Biochemist: The target is a bacterial PemK/MazF family toxin from a type II toxin-antitoxin system, with this sequence: MTTEPGQVYLVDLGLAAKIRPMVVVSRKDANAPRALAVCAPMTTASRGSRYEIPVGRPGFLREQSFVNLQGLQSIQYHELKRMIGRLPDKEMQEVRRGLEWVFGLAGAKA

The starting binder is an antibody Fv: VH: QVQLVQSGAEVKKPGSSVKVSCKASGGTFTKSFAHWVRQAPGQGLEWIGRIYPKDDATNYNQKFKGRATITADKSTSTAYMELSSLRSEDTAVYYCARDPEFVPLFLPYWGQGTLVTVSS VL: QIQLTQSPSSLSASVGDRVTITCSASSSVANIYWYQQKPGKAPKAWIYYTSDLASGVPSRFSGSGSGTDYTLTISSLQPEDFATYYCQQYLEHPLTFGGGTKVEIK

Modelled complex:
Amino acid sequence: MTTEPGQVYLVDLGLAAKIRPMVVVSRKDANAPRALAVCAPMTTASRGSRYEIPVGRPGFLREQSFVNLQGLQSIQYHELKRMIGRLPDKEMQEVRRGLEWVFGLAGAKA
Amino acid sequence: QVQLVQSGAEVKKPGSSVKVSCKASGGTFTKSFAHWVRQAPGQGLEWIGRIYPKDDATNYNQKFKGRATITADKSTSTAYMELSSLRSEDTAVYYCARDPEFVPLFLPYWGQGTLVTVSS
Amino acid sequence: QIQLTQSPSSLSASVGDRVTITCSASSSVANIYWYQQKPGKAPKAWIYYTSDLASGVPSRFSGSGSGTDYTLTISSLQPEDFATYYCQQYLEHPLTFGGGTKVEIK
Repeated sequence: MTTEPGQVYLVDLGLAAKIRPMVVVSRKDANAPRALAVCAPMTTASRGSRYEIPVGRPGFLREQSFVNLQGLQSIQYHELKRMIGRLPDKEMQEVRRGLEWVFGLAGAKA
Repeated sequence: QVQLVQSGAEVKKPGSSVKVSCKASGGTFTKSFAHWVRQAPGQGLEWIGRIYPKDDATNYNQKFKGRATITADKSTSTAYMELSSLRSEDTAVYYCARDPEFVPLFLPYWGQGTLVTVSS
Repeated sequence: QIQLTQSPSSLSASVGDRVTITCSASSSVANIYWYQQKPGKAPKAWIYYTSDLASGVPSRFSGSGSGTDYTLTISSLQPEDFATYYCQQYLEHPLTFGGGTKVEIK
């Protein structure tokens, strides 16, 4: 299985967790060393922070939605079964810019 | 259980408009999209568009944009589809349908259909 | 827009037959959803997420596929299975249906 950034899956995170949409943010790599993708949850509840990237109202979601970069986690490939859509490249550029800020990458403010 | 009851059959002349209603019960009207799908006699299914009643956001099949208007009335739990500038090829059964509460990707709930006949 | 082509458009089969219906998408889709429709009735949701049977659907029905090619299979056709079957996608607007496959008694 090879995931691509921008793919959105419904993911069941366990007994107490609800099923939630998660967007793949990790690069496409056909030779990935582990069966894992880095994903961020999507939410309709913004707290107005730089961690929450607005992505509009994609057709596979009901309402104005945000990618919550504070919720980054690795997801096993076997949990990525129910793909529901894909974020457009324009929105994924903003997600990538948000990740640069989250990680304090070169050129980001000190 | 979600139940959808549509308005009765209509006969219309070319160039006129029709407005079909769909009353929902047994679920939460504002937590899913209301969709409209039509089926001409002996033909397949054709999606017209959808509305999210909570905030009236709509999506239309481009084929019907400009002629179809989809609205919702939260106070009566009723969705509407109005089709203007009717032609004989608009003769069809018009269905309302609702998606499930967690994803808007398929249509588990359907109304009984409303036959609209366009003839001179 | 994504076009769905069903094959065959119609078929005749006997009770007990194995029936396979195909749905081919013009570009890759994430999932296909299936509906059963009997004459004079609204469609019924039948299979969602390619392979998940809707509530009350008999286990003789199955769905499979990926990418552009999807199937609905009836392992042993029963009298109540004579209907028209439609596939559907909604990866992107507009929501589209296949042209339908009518399953008739032979």

How does it sit on the toxin?

Structural biologist: Every structure and binding outcome here is computed rather than measured. Numbering is sequential along each chain; antibody residues are marked heavy or light, and all others are the target's.

The heavy chain covers the target loop from R57 to E63, with salt bridges from heavy D55 to R57 and heavy K54 to E63. Its CDR-H3 lies against hydrophobic L10, F60, L61 and I84. The light chain meets a strand at R82 and M83.

Biochemist: What does light Y90R do?

Structural biologist: Light Y90, in CDR-L3, has no consistent target contact at the start. The replacement is predicted to be severely damaging, so the start remains the incumbent, our best design so far. No reliable bound arrangement emerges. The contacts don't explain this, though a positive charge may be hard to accommodate here.

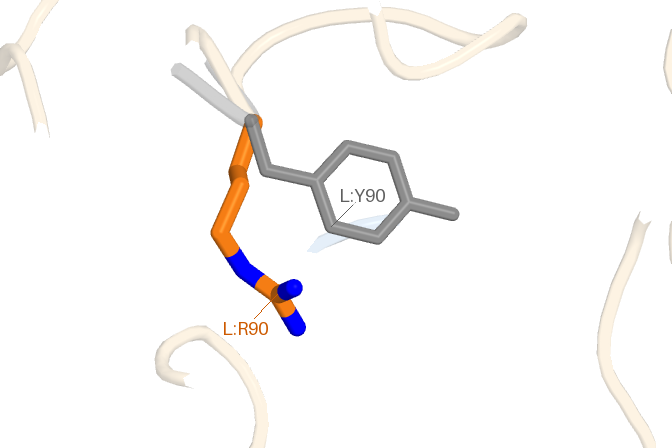
Light Y90R, with the old side chain gray and the new orange; target residues, blue in close-ups, are too distant to appear. In every panel, a dashed line is a polar contact in that particular model; the text counts only contacts that most of the models share.

Biochemist: What about heavy K54H with light A30L?

Structural biologist: The lysine pairs with target E63, and the alanine rests on M83. Together the replacements are predicted to be neutral, and neither is kept. Histidine loses the salt bridge, while leucine reaches G85 as well as M83. Heavy K31 now pairs with E63, which may compensate.

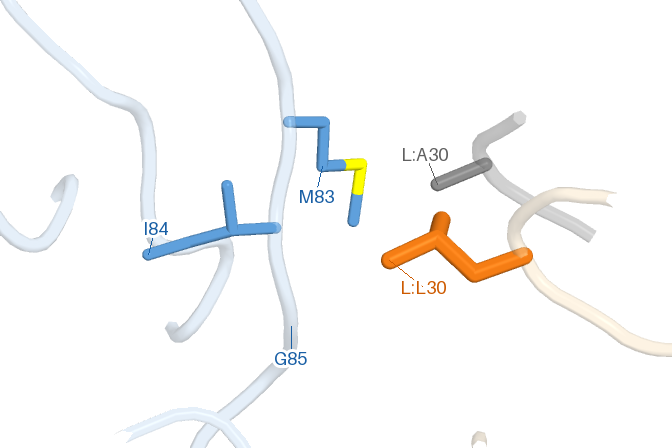
Light A30L beside target M83, I84 and G85.

Biochemist: And heavy F102G with light L91N?

Structural biologist: The CDR-H3 phenylalanine lies against L10, and the leucine only grazes G85. This design is predicted to bind better and becomes the incumbent. Heavy G102 makes a backbone hydrogen bond to R62, heavy V103 gains contact with F60, and light N91 still just brushes G85. Glycine's flexibility may let the loop settle differently, but either replacement could be responsible.

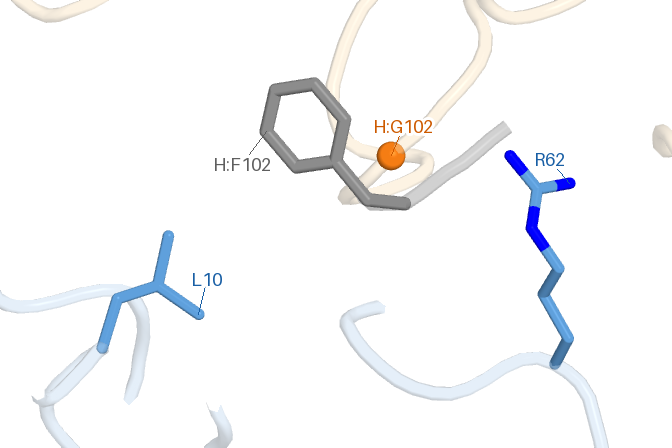
Heavy F102G with target L10 and R62.

Biochemist: From there, how do heavy L105Y and light Y49K fare?

Structural biologist: The leucine nestles against F60 and I84, and the tyrosine against R82. The modelled interaction gets much weaker, and both are dropped. There is no trustworthy complex to inspect. Tyrosine might crowd the hydrophobic patch, or lysine might repel R82.

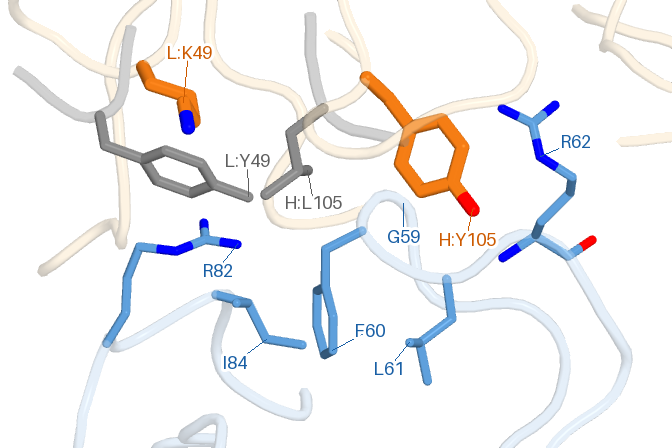
Heavy L105Y and light Y49K with target residues including F60, R82 and I84.

Biochemist: What happens with heavy S32D and heavy Y52N?

Structural biologist: The serine hardly reaches R62, whereas the tyrosine lies across R62 and E63. The pair is computed to be unfavorable, so the incumbent stays. Aspartate remains peripheral, asparagine only skims R57 and R62, and heavy G102 loses its hydrogen bond. Removing the ring's broad surface is a plausible cause.

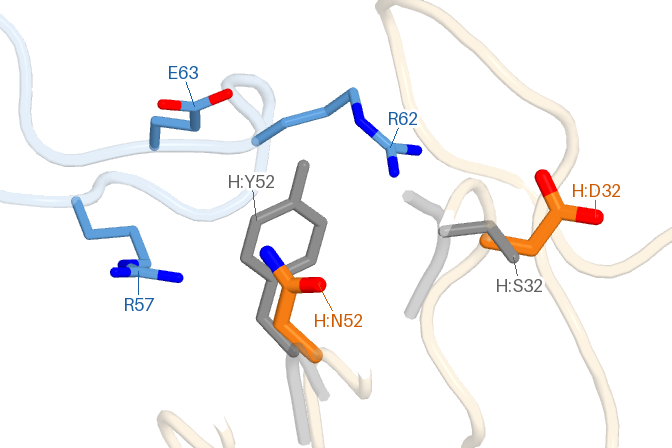
Heavy Y52N and S32D near target R57, R62 and E63.

Biochemist: And heavy Y52K alone?

Structural biologist: It replaces the same ring over R62 and E63, and is predicted to bind worse, so tyrosine stays. The lysine forms a salt bridge with E63, but heavy K54 loses its own, and the new charge sits near positive R57. The design apparently gives up packing merely to relocate a salt bridge.

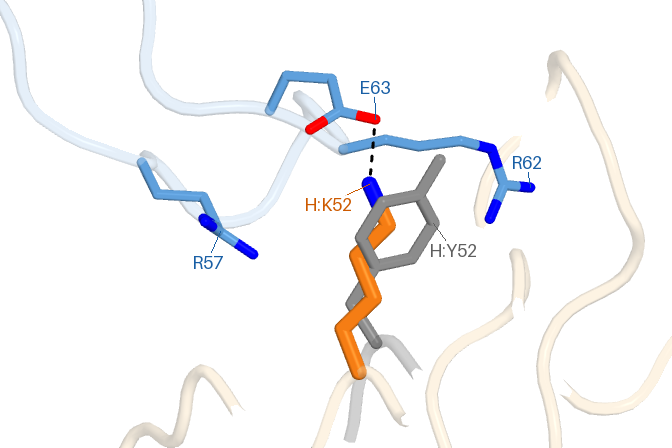
Heavy Y52K among target R57, R62 and E63.

Biochemist: What about light A30W?

Structural biologist: In the incumbent, this alanine touches M83 and I84. Tryptophan is predicted to be tolerated, without advantage, and isn't adopted. It extends the contact to G85, while contacts elsewhere come and go. The position seems to have spare room that brings little reward when filled.

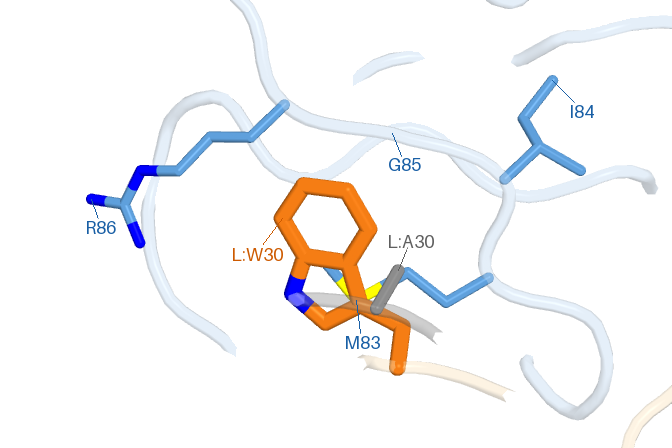
Light A30W alongside target M83 through R86.

Biochemist: What does heavy F33D do?

Structural biologist: This CDR-H1 phenylalanine leans on R62. The replacement is predicted to be beneficial and joins the incumbent. Aspartate forms a salt bridge with R62, although heavy K31 loses its backbone hydrogen bond to that residue. As a lone replacement, it suggests that complementing the arginine's charge is worth more here than covering it with a ring.

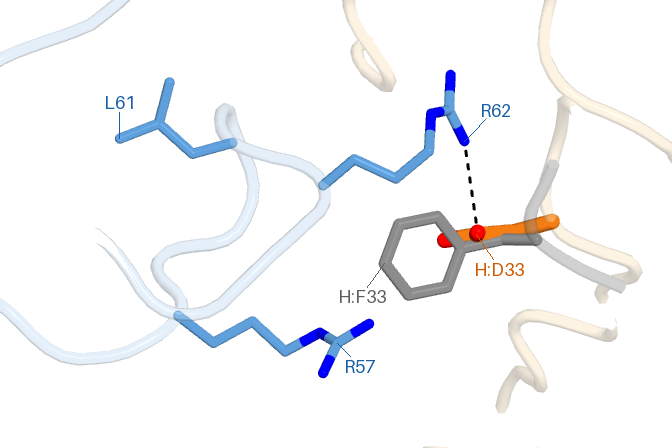
Heavy F33D with target R57, L61 and R62.

Biochemist: How about heavy R50K with heavy P100N?

Structural biologist: Heavy R50 sits near the like charge of target R57, and the proline's backbone hydrogen-bonds to R62. The modelled interaction gets weaker, and neither is retained. Lysine makes no lasting target contact, while asparagine preserves the backbone bond. Arginine's reach or proline's rigidity may matter, but the contacts don't settle it.

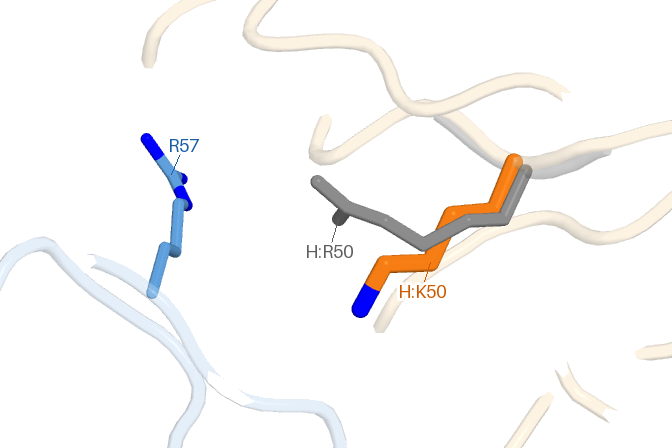
Heavy R50K beside target R57.

Biochemist: And heavy D99Y with light V29Q?

Structural biologist: Heavy D99 forms another salt bridge with R62, while the valine only brushes R86. The combination is predicted to be deleterious and is set aside. Tyrosine hydrogen-bonds to R62, and glutamine remains marginal. Losing a negative charge beside that arginine is the likely cost.

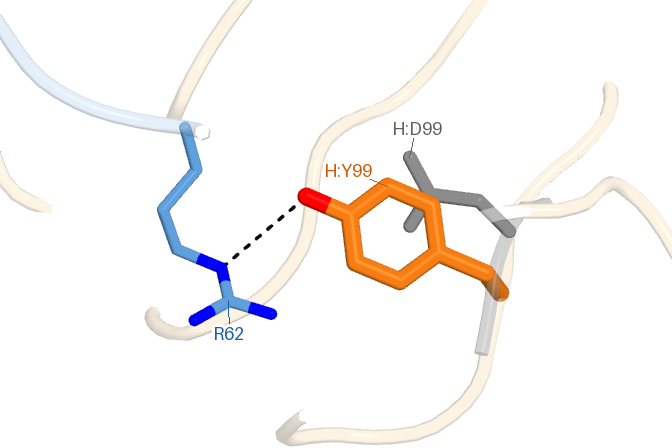
Heavy D99Y next to target R62.

Biochemist: What comes of combining heavy P104L, light Y90I and light N91R?

Structural biologist: The proline contacts F60, L61 and R62. Light Y90 now rests on G59 and shares a backbone hydrogen bond with F60, and light N91 bonds to the backbone of R86. This design is predicted to bind far worse, leaving the incumbent in place. It yields no dependable pose, so blame can't be assigned, though an arginine near R86 could bring crowding and repulsion.

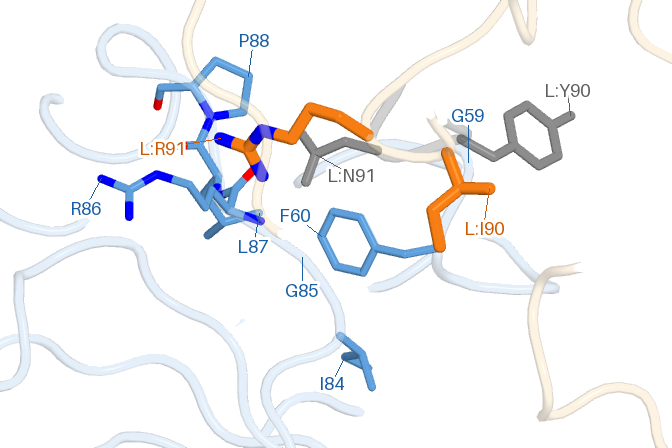
Light N91R and Y90I, laid onto the earlier design's pose, with target residues including G59, F60 and R86.

Biochemist: What about heavy S32E with light Y90F?

Structural biologist: The serine is at the fringe of R62, and the tyrosine has those G59 and F60 contacts. The pair is predicted to be neutral and isn't carried forward. Glutamate scarcely engages R62. Phenylalanine loses the G59 packing but keeps the backbone bond to F60, suggesting that the hydroxyl is dispensable.

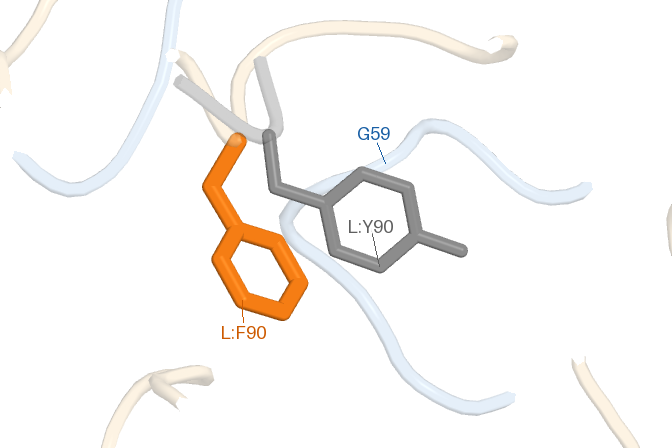
Light Y90F near target G59.

Biochemist: And heavy D55N, V103I and P104V together?

Structural biologist: The aspartate pairs with R57, the valine touches L10 and I84, and the proline lies along F60 to R62. The combination is computed to be favorable and becomes the incumbent. Yet heavy N55 only grazes E63, heavy I103 keeps just L10, and heavy V104 has no persistent contact.

The added contacts lie elsewhere: heavy A57 on R57, heavy L105 on R62 and light Y49 on I84. Perhaps the loops reseat themselves, but no single replacement can take the credit.

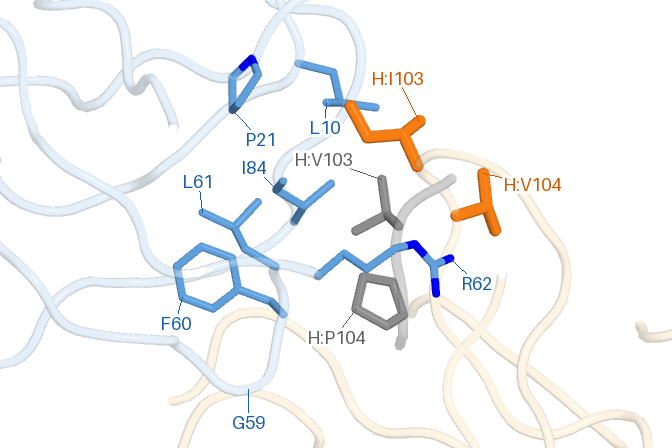
Heavy V103I and P104V with target residues including L10, F60, R62 and I84.

Biochemist: On that background, what do light Y90Q and light L95Q do?

Structural biologist: The tyrosine still meets G59 and F60, and the leucine just skims G59. The modelled interaction is about as strong as before, so the incumbent stands. Light Q90 keeps the bond to F60, and light Q95 stays peripheral. A bond between backbones can evidently survive without the ring, although the earlier arginine warns that not every side chain suits.

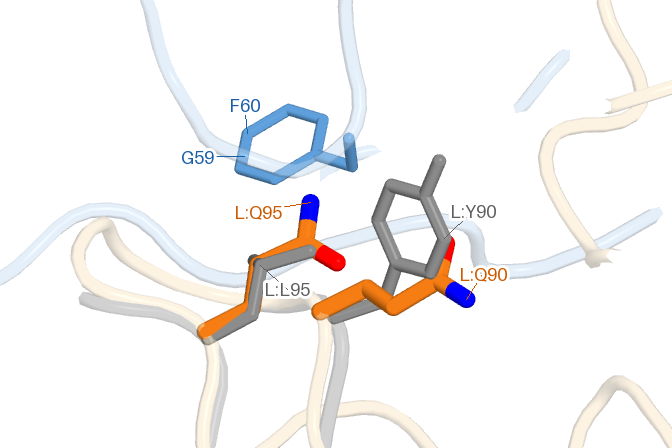
Light Y90Q and L95Q with target G59 and F60.

Biochemist: What about light N91W?

Structural biologist: Here the asparagine shares a backbone hydrogen bond with G59, lies against R86 and bonds to that arginine's backbone. Tryptophan is predicted to be strongly deleterious and is discarded. No convincing complex results. A large ring probably cannot fit where the small amide links the target's loop and strand.

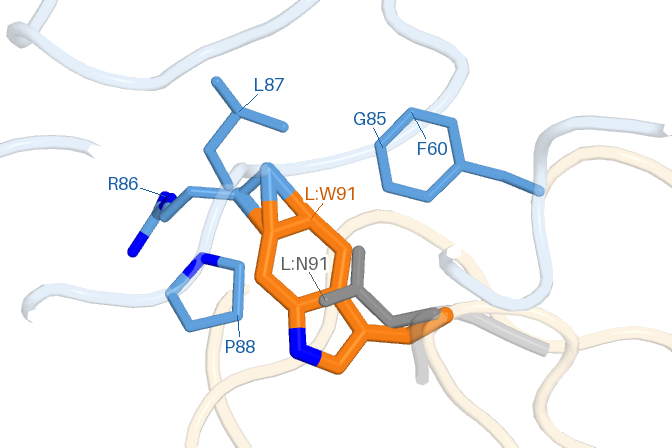
Light N91W with target F60 and G85 through P88.

Biochemist: How do heavy T58P and light A30R fare?

Structural biologist: The threonine makes glancing contact with R57, and the alanine sits on M83 and G85. The pair is computed to be highly unfavorable, and neither is kept. The binder can't be placed reliably. Proline may distort CDR-H2, or arginine may be repelled near R86. Bulk alone is a poor explanation, since light position 30 tolerates leucine and tryptophan in earlier designs.

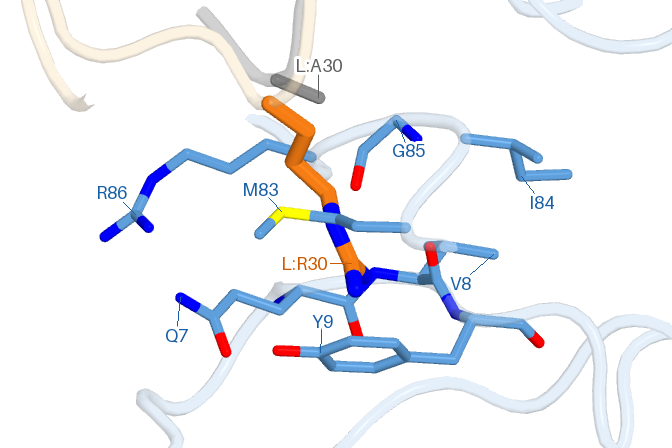
Light A30R, laid onto the earlier design's pose, with target residues including M83, G85 and R86.

Biochemist: What does heavy D33Y do?

Structural biologist: This aspartate now forms salt bridges with both R57 and R62. With tyrosine, the design is predicted to bind much worse, so aspartate stays. The tyrosine rests on R62 and hydrogen-bonds to its backbone and to R57. Those contacts apparently cannot substitute for charge pairing, consistent with the earlier comparison against phenylalanine.

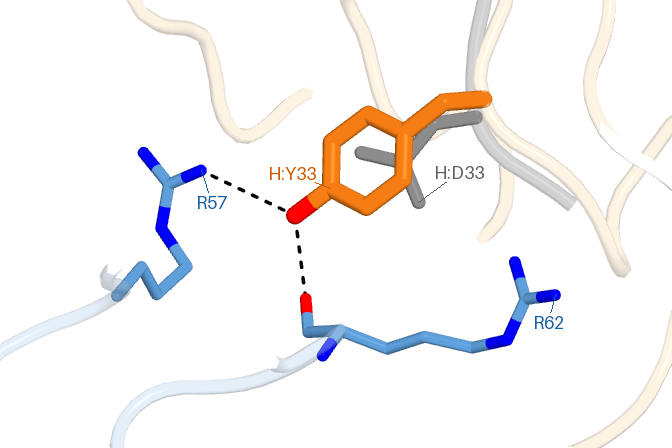
Heavy D33Y with target R57 and R62.

Biochemist: And heavy Y52W, heavy D99E and light E92H?

Structural biologist: The tyrosine covers R62 and E63, the aspartate pairs with R62, and the glutamate lightly brushes G59 and P88. The set is predicted to be neutral, leaving the incumbent unchanged. Heavy W52 keeps the packing, heavy E99 keeps the salt bridge, and light H92 settles against P88. Preserving the ring and the charge probably explains the tolerance.

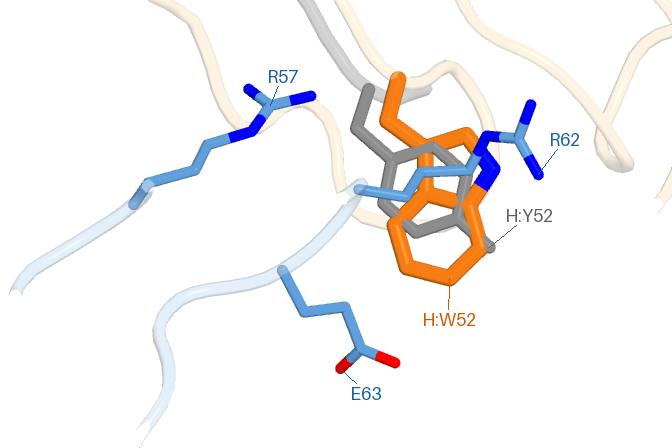
Heavy Y52W beside target R57, R62 and E63.

Biochemist: Which design comes out best overall?

Structural biologist: The one carrying heavy F33D, D55N, F102G, V103I and P104V, plus light L91N. It is predicted to bind far better than the start, with a confidently modelled interface. Its sequence is: VH: QVQLVQSGAEVKKPGSSVKVSCKASGGTFTKSDAHWVRQAPGQGLEWIGRIYPKNDATNYNQKFKGRATITADKSTSTAYMELSSLRSEDTAVYYCARDPEGIVLFLPYWGQGTLVTVSS VL: QIQLTQSPSSLSASVGDRVTITCSASSSVANIYWYQQKPGKAPKAWIYYTSDLASGVPSRFSGSGSGTDYTLTISSLQPEDFATYYCQQYNEHPLTFGGGTKVEIK

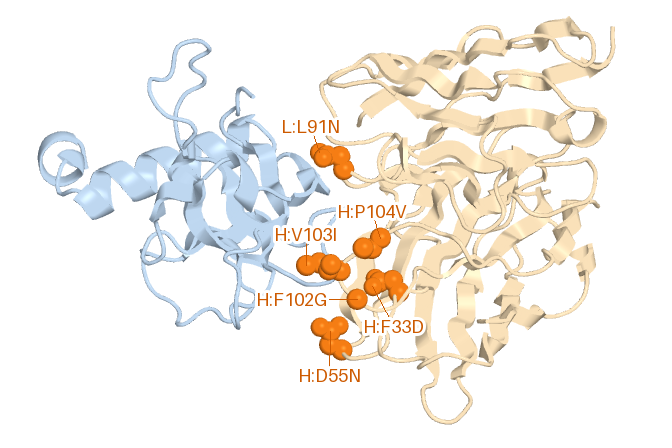
The whole final complex, target pale blue and binder pale orange, with side chains that differ from the start as orange spheres.

Biochemist: So what does this target want from a binder?

Structural biologist: The predictions favor acidic side chains facing its loop arginines: most clearly aspartate at heavy 33, pairing with R57 and R62, and also aspartate or glutamate at heavy 99. They favor an aromatic ring at heavy 52, over R62 and E63. Heavy R50 seems worth keeping despite its charge, since in the best design it hydrogen-bonds to the backbones of P58, G59 and L61.

In CDR-H3, the favored arrangement has heavy P100 and G102 bonding to R62 through their backbones, with aliphatic heavy I103 on L10 and heavy L105 on F60 and L61, though none is tested alone. Light position 91 suits a compact polar residue, while light Y49 and light D52 hold R82.

The predictions argue against aromatics at heavy 33, lysine at heavy 52, arginine at light 90 and tryptophan at light 91. Less certainly, because those replacements come in combinations, they disfavor removing the acid at heavy 99 or adding positive charge at light 30, 49 or 91, facing the strand that carries R82 and R86.